# Side-chain requirements of a nanobody interface with a bacterial UPF0033 domain-containing protein

Target sequence: MDLRGEECPYTFLKARLALEPLPPGARLRVVVDNDTSARDVPRSLAGAGHRVLAIEPGEAGVHVIVVERGGP

Starting nanobody (VHH) sequence: QVQLQESGGGLVQAGGSLRLSCKASGITFSDYDMTWYRQAPGKERELVALILPSGNSPTVDSVKGRFTISRDNVQNTVYLEMNNLKPEDTAVYYCNAGDHRTYERYWGQGTQVTVSS

Predicted structure:
Amino acid sequence: MDLRGEECPYTFLKARLALEPLPPGARLRVVVDNDTSARDVPRSLAGAGHRVLAIEPGEAGVHVIVVERGGP
Amino acid sequence: QVQLQESGGGLVQAGGSLRLSCKASGITFSDYDMTWYRQAPGKERELVALILPSGNSPTVDSVKGRFTISRDNVQNTVYLEMNNLKPEDTAVYYCNAGDHRTYERYWGQGTQVTVSS
């Protein structure tokens, strides 16, 4: 899921929405291009009960958030 | 014990307004992510709006400009103000409190909103 060019609060809203139809245990990669989203997206996903598995660096300013769909 | 109690639902005509409330107890309310979901008969539950402790409060596109989520940390209550209601907004509305540190989530019992045409 590529959210480059998006800003909070829409980055974490869109990530939350993309995870809702997935089965528990499914994984999603979320690409963001700003430090604010790299902080707030993982926190918001954790607050929804999803597991943040990794935050991988990309090129300058890019972060890849790997998250596992939590239970219902 | 965490308890969430929704209220404010009811029957309203299309174009009308309602304000839903969800009062929380047993948590440090100001630390929790609060989310409104809804579920129409025969449909999957869907996210409607969420509000973080920071005050960031996005809504989904289908209700953008019509619904506003807010929180009152003194009253330990989250609100959903619903304006210009449409028949497709008919659903049971649930509030949810989430703790990003423990991954625990808590659900209310739901409040029915019915919008007649």
């Amino acid at each position: 899921m590529d959210l480059r060019g998006e800003e909070c609060p829409y980055t974490f809203l869109k990530a939350r929405l993309a995870l809702e139809p997935l089965p528990p245990g499914a994984r999603l990669r979320v690409v963001v291009d700003n430090d604010t989203s790299a902080r707030d997206v993982p926190r918001s996903l954790a607050g929804a009960g999803h597991r943040v598995l990794a935050i991988e660096p990309g090129e300058a300013g890019v972060h890849v958030i790997v998250v596992e769909r939590g239970g219902p | 014990q965490v308890q969430l109690q929704e209220s404010g639902g009811g029957l309203v005509q299309a174009g009308g307004s309602l304000r839903l409330s969800c009062k929380a107890s047993g948590i440090t309310f100001s630390d929790y992510d609060m989310t409104w979901y809804r579920q129409a008969p025969g449909k999957e539950r869907e996210l409607v709006a969420l509000i973080l402790p920071s005050g960031n409060s996005p809504t989904v596109d289908s209700v953008k400009g019509r619904f506003t989520i807010s929180r009152d940390n003194v009253q330990n209550t989250v609100y959903l103000e619903m304006n210009n209601l449409k028949p497709e907004d008919t659903a049971v509305y649930y509030c949810n409190a989430g703790d990003h540190r423990t991954y625990e989530r808590y659900w209310g019992q739901g409040t029915q909103v019915t919008v007649s045409s």

The site on this UPF0033 domain-containing protein is largely helical. The nanobody's CDR2 covers target P9, F12 and L13, its framework meets target R16, L17 and E20, and CDR1 and CDR3 converge on target R43, with CDR3 continuing along A46 to G49. Residues are numbered sequentially along each chain, not by an antibody scheme.

All structures and effects here are computed rather than measured, and real binding may differ. Each round makes substitutions in the best nanobody so far, called the template, and is compared with it.

## The CDR loops around target F12 and R43

In round 1, L52N/N56F underperforms in silico. Both original residues rest against target F12, and the variant cannot be placed reliably. A polar amide at 52 may cover that ring poorly, or a phenyl group at 56 may crowd it.

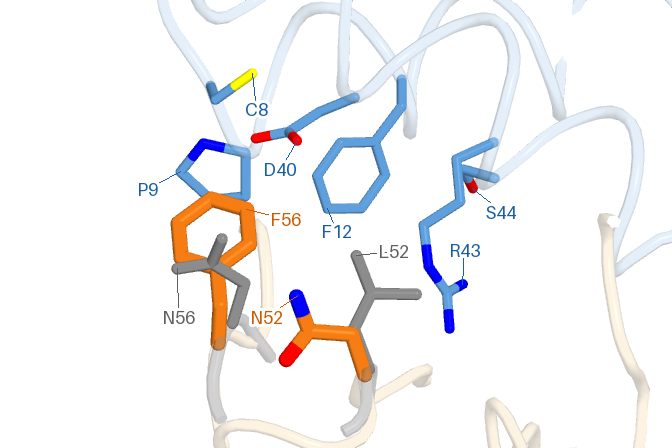
L52N/N56F overlaid on the template's pose near target F12, D40 and R43, with old side chains gray, new ones orange and target residues blue. Throughout, dashed lines are the polar contacts of just the one model drawn; only those that persist from model to model count as bonds in the text.

Round 2 tests D33E/Y103R, and predicted binding is reduced. Nanobody D33 forms a salt bridge with target R43, while Y103 lies on target A46 and G49. No dependable pose emerges. Glutamate keeps the charge, but its extra length may misplace the carboxylate.

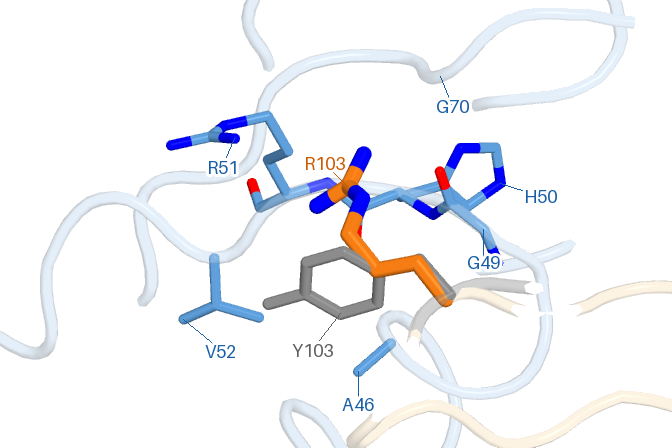
Y103R overlaid on the template's pose beside target A46, G49 and H50.

D99P/R105H, in round 3, is expected to reduce affinity. Nanobody D99 only grazes target A46 and G47, whereas R105 hydrogen-bonds to the backbone of target A48. The variant's placement is uncertain; proline could distort CDR3, and histidine may fall short of that backbone.

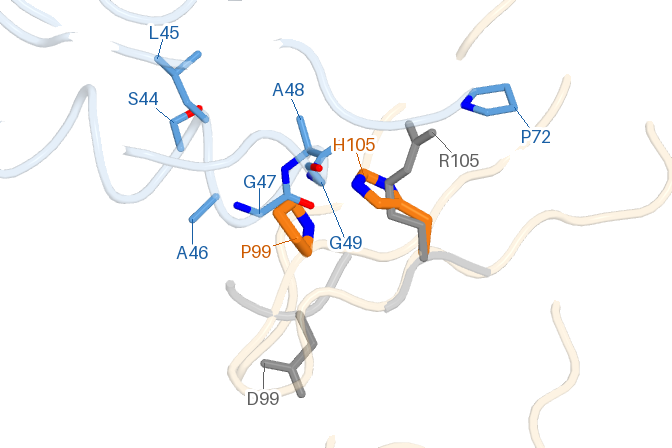
D99P/R105H overlaid on the template's pose near target A46 to G49.

With P58E/G98P in round 4, predicted binding is reduced and no clear pose is found. Nanobody P58 sits among target P9, F12 and L13, a nonpolar patch that probably disfavors a carboxylate. Nanobody G98 merely brushes target G47, but proline there would restrict the loop's backbone.

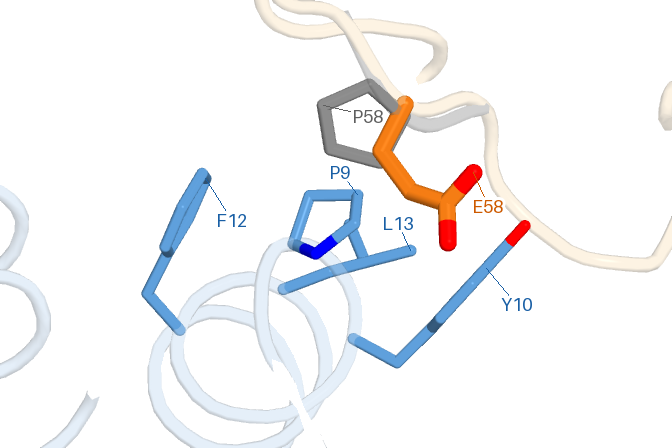
P58E overlaid on the template's pose among target P9, Y10, F12 and L13.

Round 5 introduces P53A/N56I, which underperforms in silico. In the template, P53 leans on target R43 and N56 on target F12. Alanine offers less surface and isoleucine branches near the backbone, either of which might explain the unsettled docking.

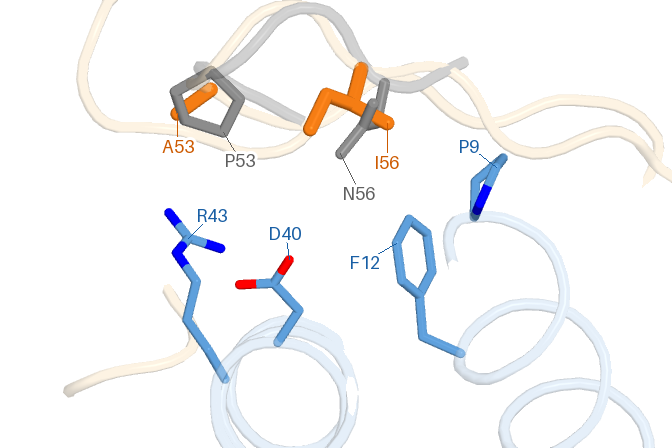
P53A/N56I overlaid on the template's pose near target F12 and R43.

N56T/D99Y is expected to reduce affinity in round 6. Threonine changes the shape presented to target F12, and tyrosine puts a large ring where aspartate only skims target A46 and G47. Without a trustworthy pose, the cause remains open.

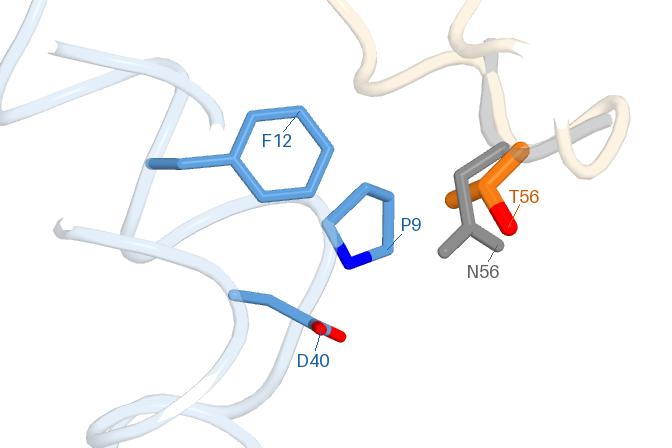
N56T overlaid on the template's pose near target P9, F12 and D40.

Predicted binding is reduced by D31Y/D99E in round 7. The two aspartates are peripheral, D31 near target R43 and D99 near target G47, yet the variant has no well-defined position. Such faint contacts do not explain the loss.

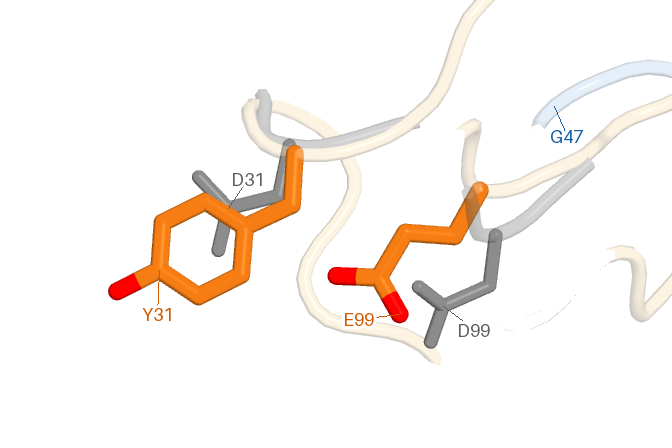
D31Y/D99E overlaid on the template's pose near target G47.

In round 8, L52M/N56K outperforms the template by a wide margin in silico. Both positions keep their contact with target F12, while M52 also reaches target R43 and S44 and K56 forms a salt bridge with target D40. Long, flexible side chains appear able to span the two helices, although neither substitution is tested alone. Nanobody R45 also gains a hydrogen bond to the backbone of target P72. This variant becomes the template.

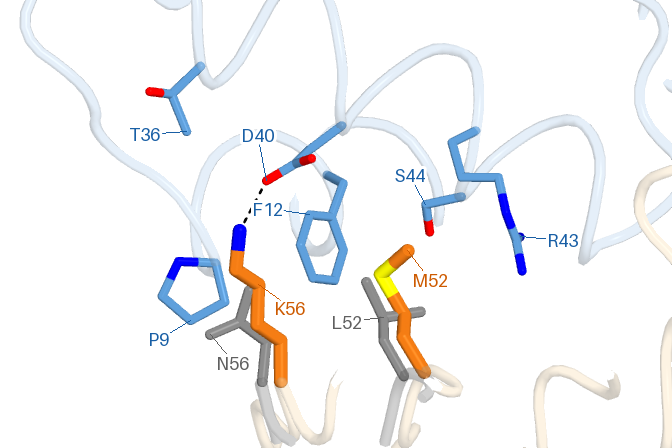
L52M/N56K beside target F12, D40, R43 and S44.

## The central face and the CDR3 edge

Round 9, D33K/L50T, is expected to reduce affinity sharply, and yields no credible pose. Lysine puts a positive charge where D33 pairs with target R43, which is probably repulsive. Threonine also offers less nonpolar surface than L50 presents to target F12 and R16.

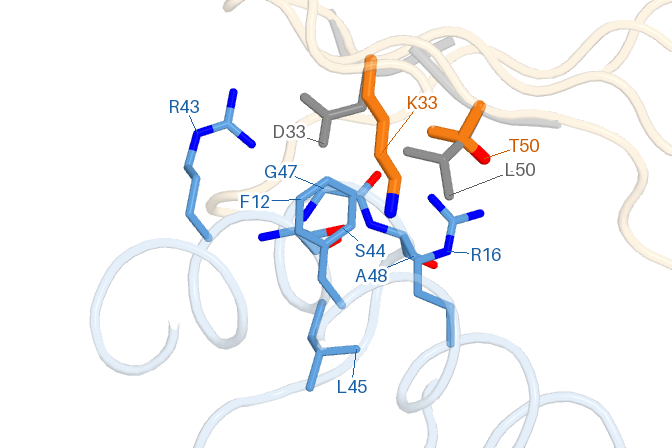
D33K/L50T overlaid on the template's pose near target F12, R16 and R43.

L50D/Y103D underperforms heavily in silico in round 10, with its placement unresolved. Aspartate at 50 would bring charge against target F12, a likely penalty. At 103 it removes a ring that now lies along target A46, G49, H50 and R51.

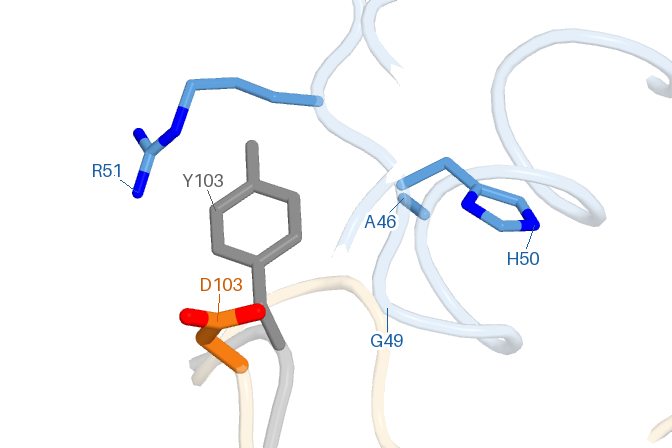
Y103D overlaid on the template's pose beside target A46, G49, H50 and R51.

For Y103S/R105Q in round 11, predicted binding is greatly reduced. The original pair covers target A46 and A48 to R51, with R105 bonded to the A48 backbone. The variant docks ambiguously, perhaps because serine is too small to cover this edge, although glutamine's share is unknown.

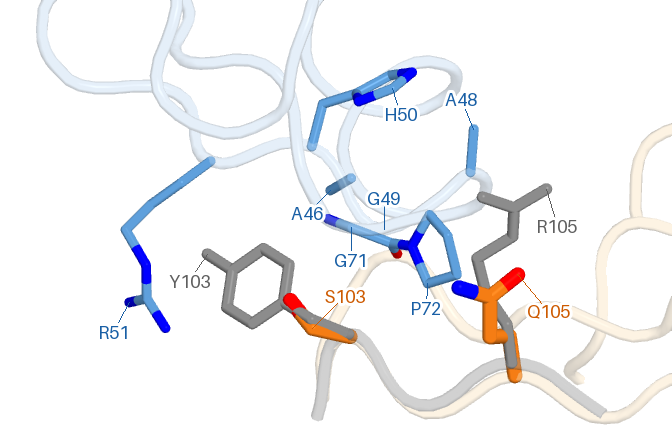
Y103S/R105Q overlaid on the template's pose near target A46, A48 and G49.

P53F/H100T, in round 12, is expected to enhance affinity substantially. Where P53 has only a marginal contact with target R43, F53 lies against both R43 and D40. T100 keeps the hydrogen bond that histidine makes to target R43 but leaves target A46. Nearby, nanobody D31 gains a salt bridge with target R43 and D33 a hydrogen bond to target S44, while the bond to target P72 disappears. An aromatic face beside a smaller polar residue may enclose the arginine better. Both substitutions join the template.

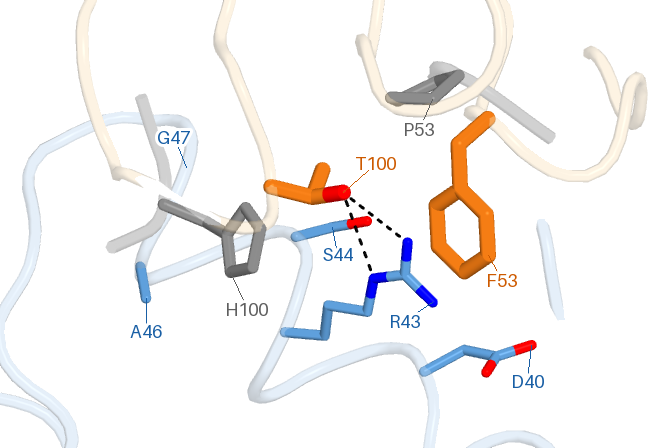
P53F/H100T beside target D40, R43 and S44.

## The Y10 to E20 helix and the flanks of CDR3

In round 13, L50P/T59Q underperforms severely in silico. In the template, L50 covers target F12 and L13, and T59 hydrogen-bonds to target Y10, including through the backbone. Neither replacement holds a lasting contact. The pose shifts, and the framework loses target L17 and E20. Proline may disturb the strand that supports this face, and glutamine may fit Y10 poorly.

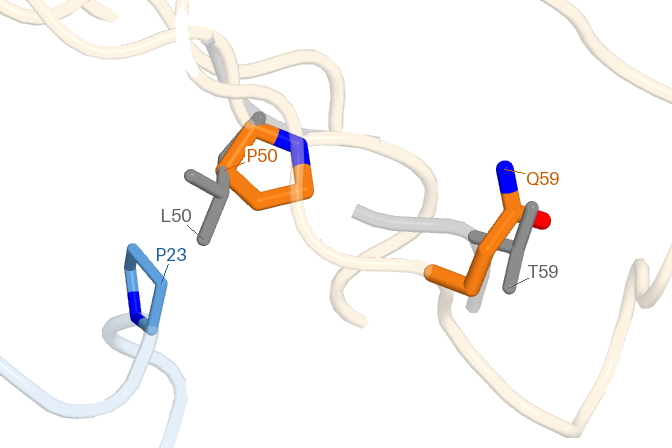
L50P/T59Q with the previous binder overlaid on the new pose, near target P23.

Round 14 makes L50F/Y103R, and predicted binding is essentially unchanged. F50 covers target F12 and L13 as leucine does. R103 retains target A46, reaches R51 and hydrogen-bonds to the H50 backbone, but lost framework contacts with target L17 and E20 may offset this. Arginine is thus tolerated here, which tentatively points to D33E in round 2. The template is retained.

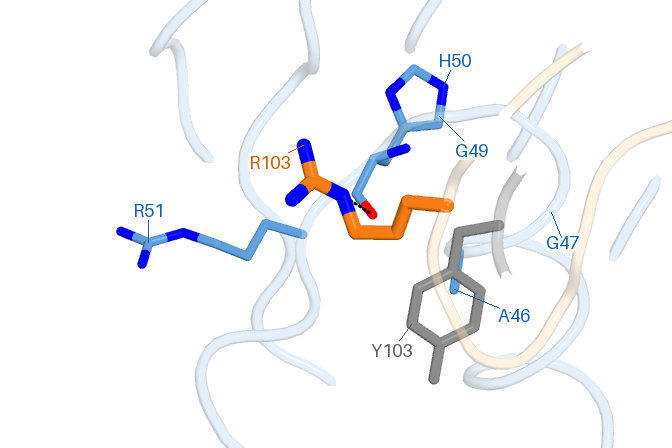
Y103R beside target A46, H50 and R51.

D99N/R105Q is expected to reduce affinity markedly in round 15, leaving no convincing pose. Nanobody R105 lies on target A48 and G49, whereas D99 only brushes target G47. Every variant replacing D99 has underperformed, so it may help shape CDR3, though it is never changed alone.

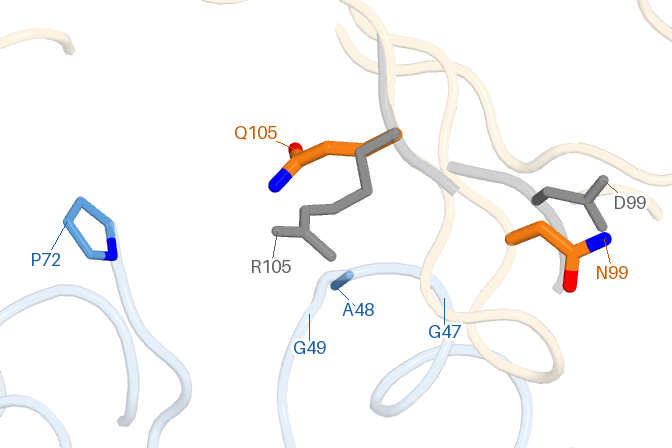
D99N/R105Q overlaid on the template's pose near target G47, A48 and G49.

With T59Q/R101K in round 16, predicted binding is strongly reduced and the docking is indeterminate. Lysine preserves the positive charge that R101 holds near target R43. Suspicion therefore falls on T59Q, shared with round 13, which may disrupt the hydrogen bonding to target Y10.

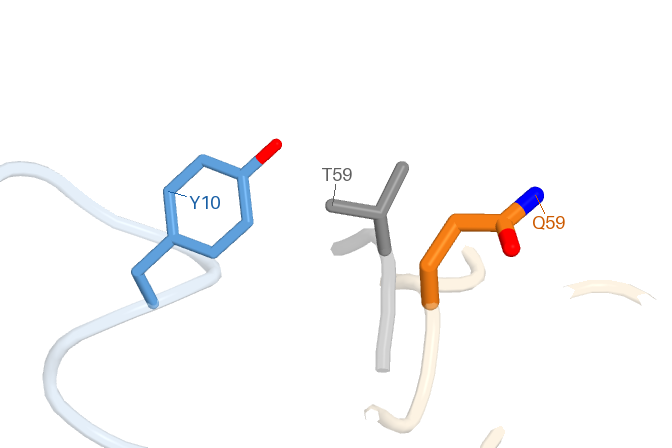
T59Q beside target Y10.

Round 17 combines E104H/R105Q, which performs on a par with the template in silico and is not adopted. E104 has no persistent target contact, and H104 only skims target G47. Q105 gives up target G49 but stays on A48 and hydrogen-bonds to its backbone. This tolerance suggests that the partner substitutions matter more in rounds 11 and 15, unless H104 compensates.

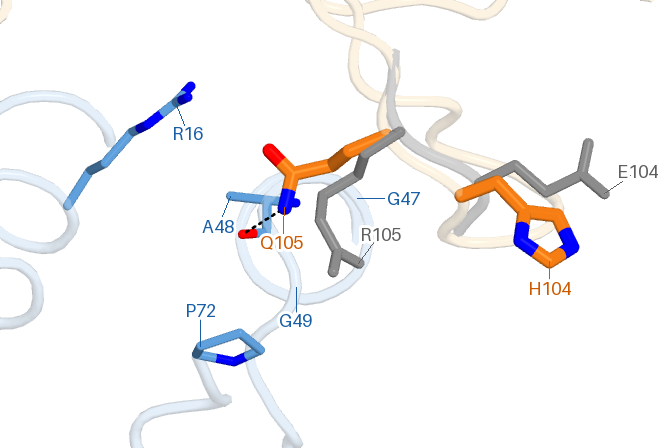
E104H/R105Q near target G47, A48 and G49.

M52V/Y103T underperforms by a large margin in silico in round 18. M52 now spans target C8, P9 and F12, whereas valine reaches only F12. T103 keeps target A46 and adds G49. Nanobody Y37 loses target E20, although other contacts form along that helix. Shorter reach at 52 is a plausible cause, but it is not isolated.

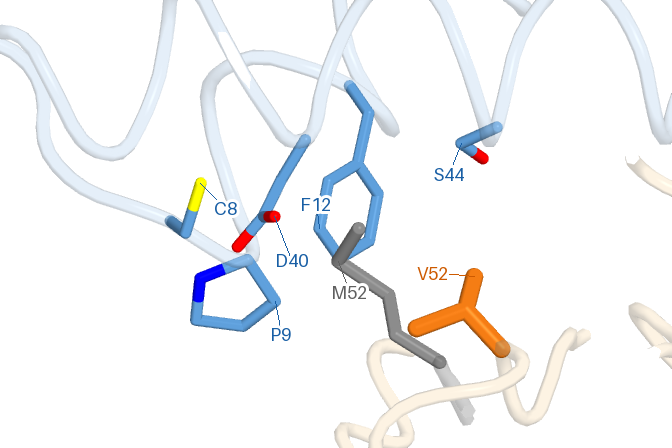
M52V beside target C8, P9 and F12.

## What the target asks of a binder

The best design is that of round 12, carrying L52M/P53F/N56K/H100T. It far outperforms the starting nanobody in silico, and its interface is modelled with confidence.

Final sequence: QVQLQESGGGLVQAGGSLRLSCKASGITFSDYDMTWYRQAPGKERELVALIMFSGKSPTVDSVKGRFTISRDNVQNTVYLEMNNLKPEDTAVYYCNAGDTRTYERYWGQGTQVTVSS

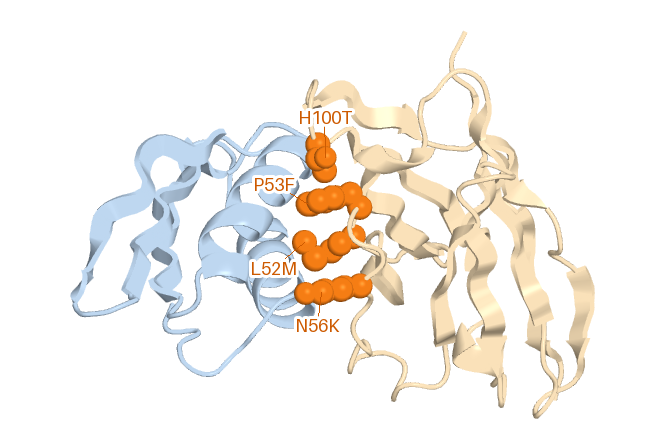
The final complex, with the target pale blue, the binder pale orange and side chains that differ from the start as orange spheres.

The predictions favor nonpolar cover over target C8 to L13: leucine or phenylalanine at nanobody position 50, methionine at 52 and proline at 58, with T59 hydrogen-bonding to target Y10. Lysine is favored at 56, where it finally rests on target C8 and P9, so its earlier salt bridge need not be the reason. Framework T35, Y37 and L47 hold target R16, L17 and E20.

Around target R43, the predictions favor an aromatic ring at nanobody position 53, a small hydrogen-bonding residue at 100, and aspartates at 31 and 33, which finally engage target R43 and S44 respectively. The CDR3 edge appears more permissive, accepting tyrosine or arginine at 103 and arginine or glutamine at 105 in some combinations.

They disfavor charge at nanobody position 58, aspartate, threonine or proline at 50, short side chains at 52 and 103, lysine or glutamate at 33, glutamine at 59, and replacement of D99. Because every substitution is made as part of a pair, each of these preferences remains an inference.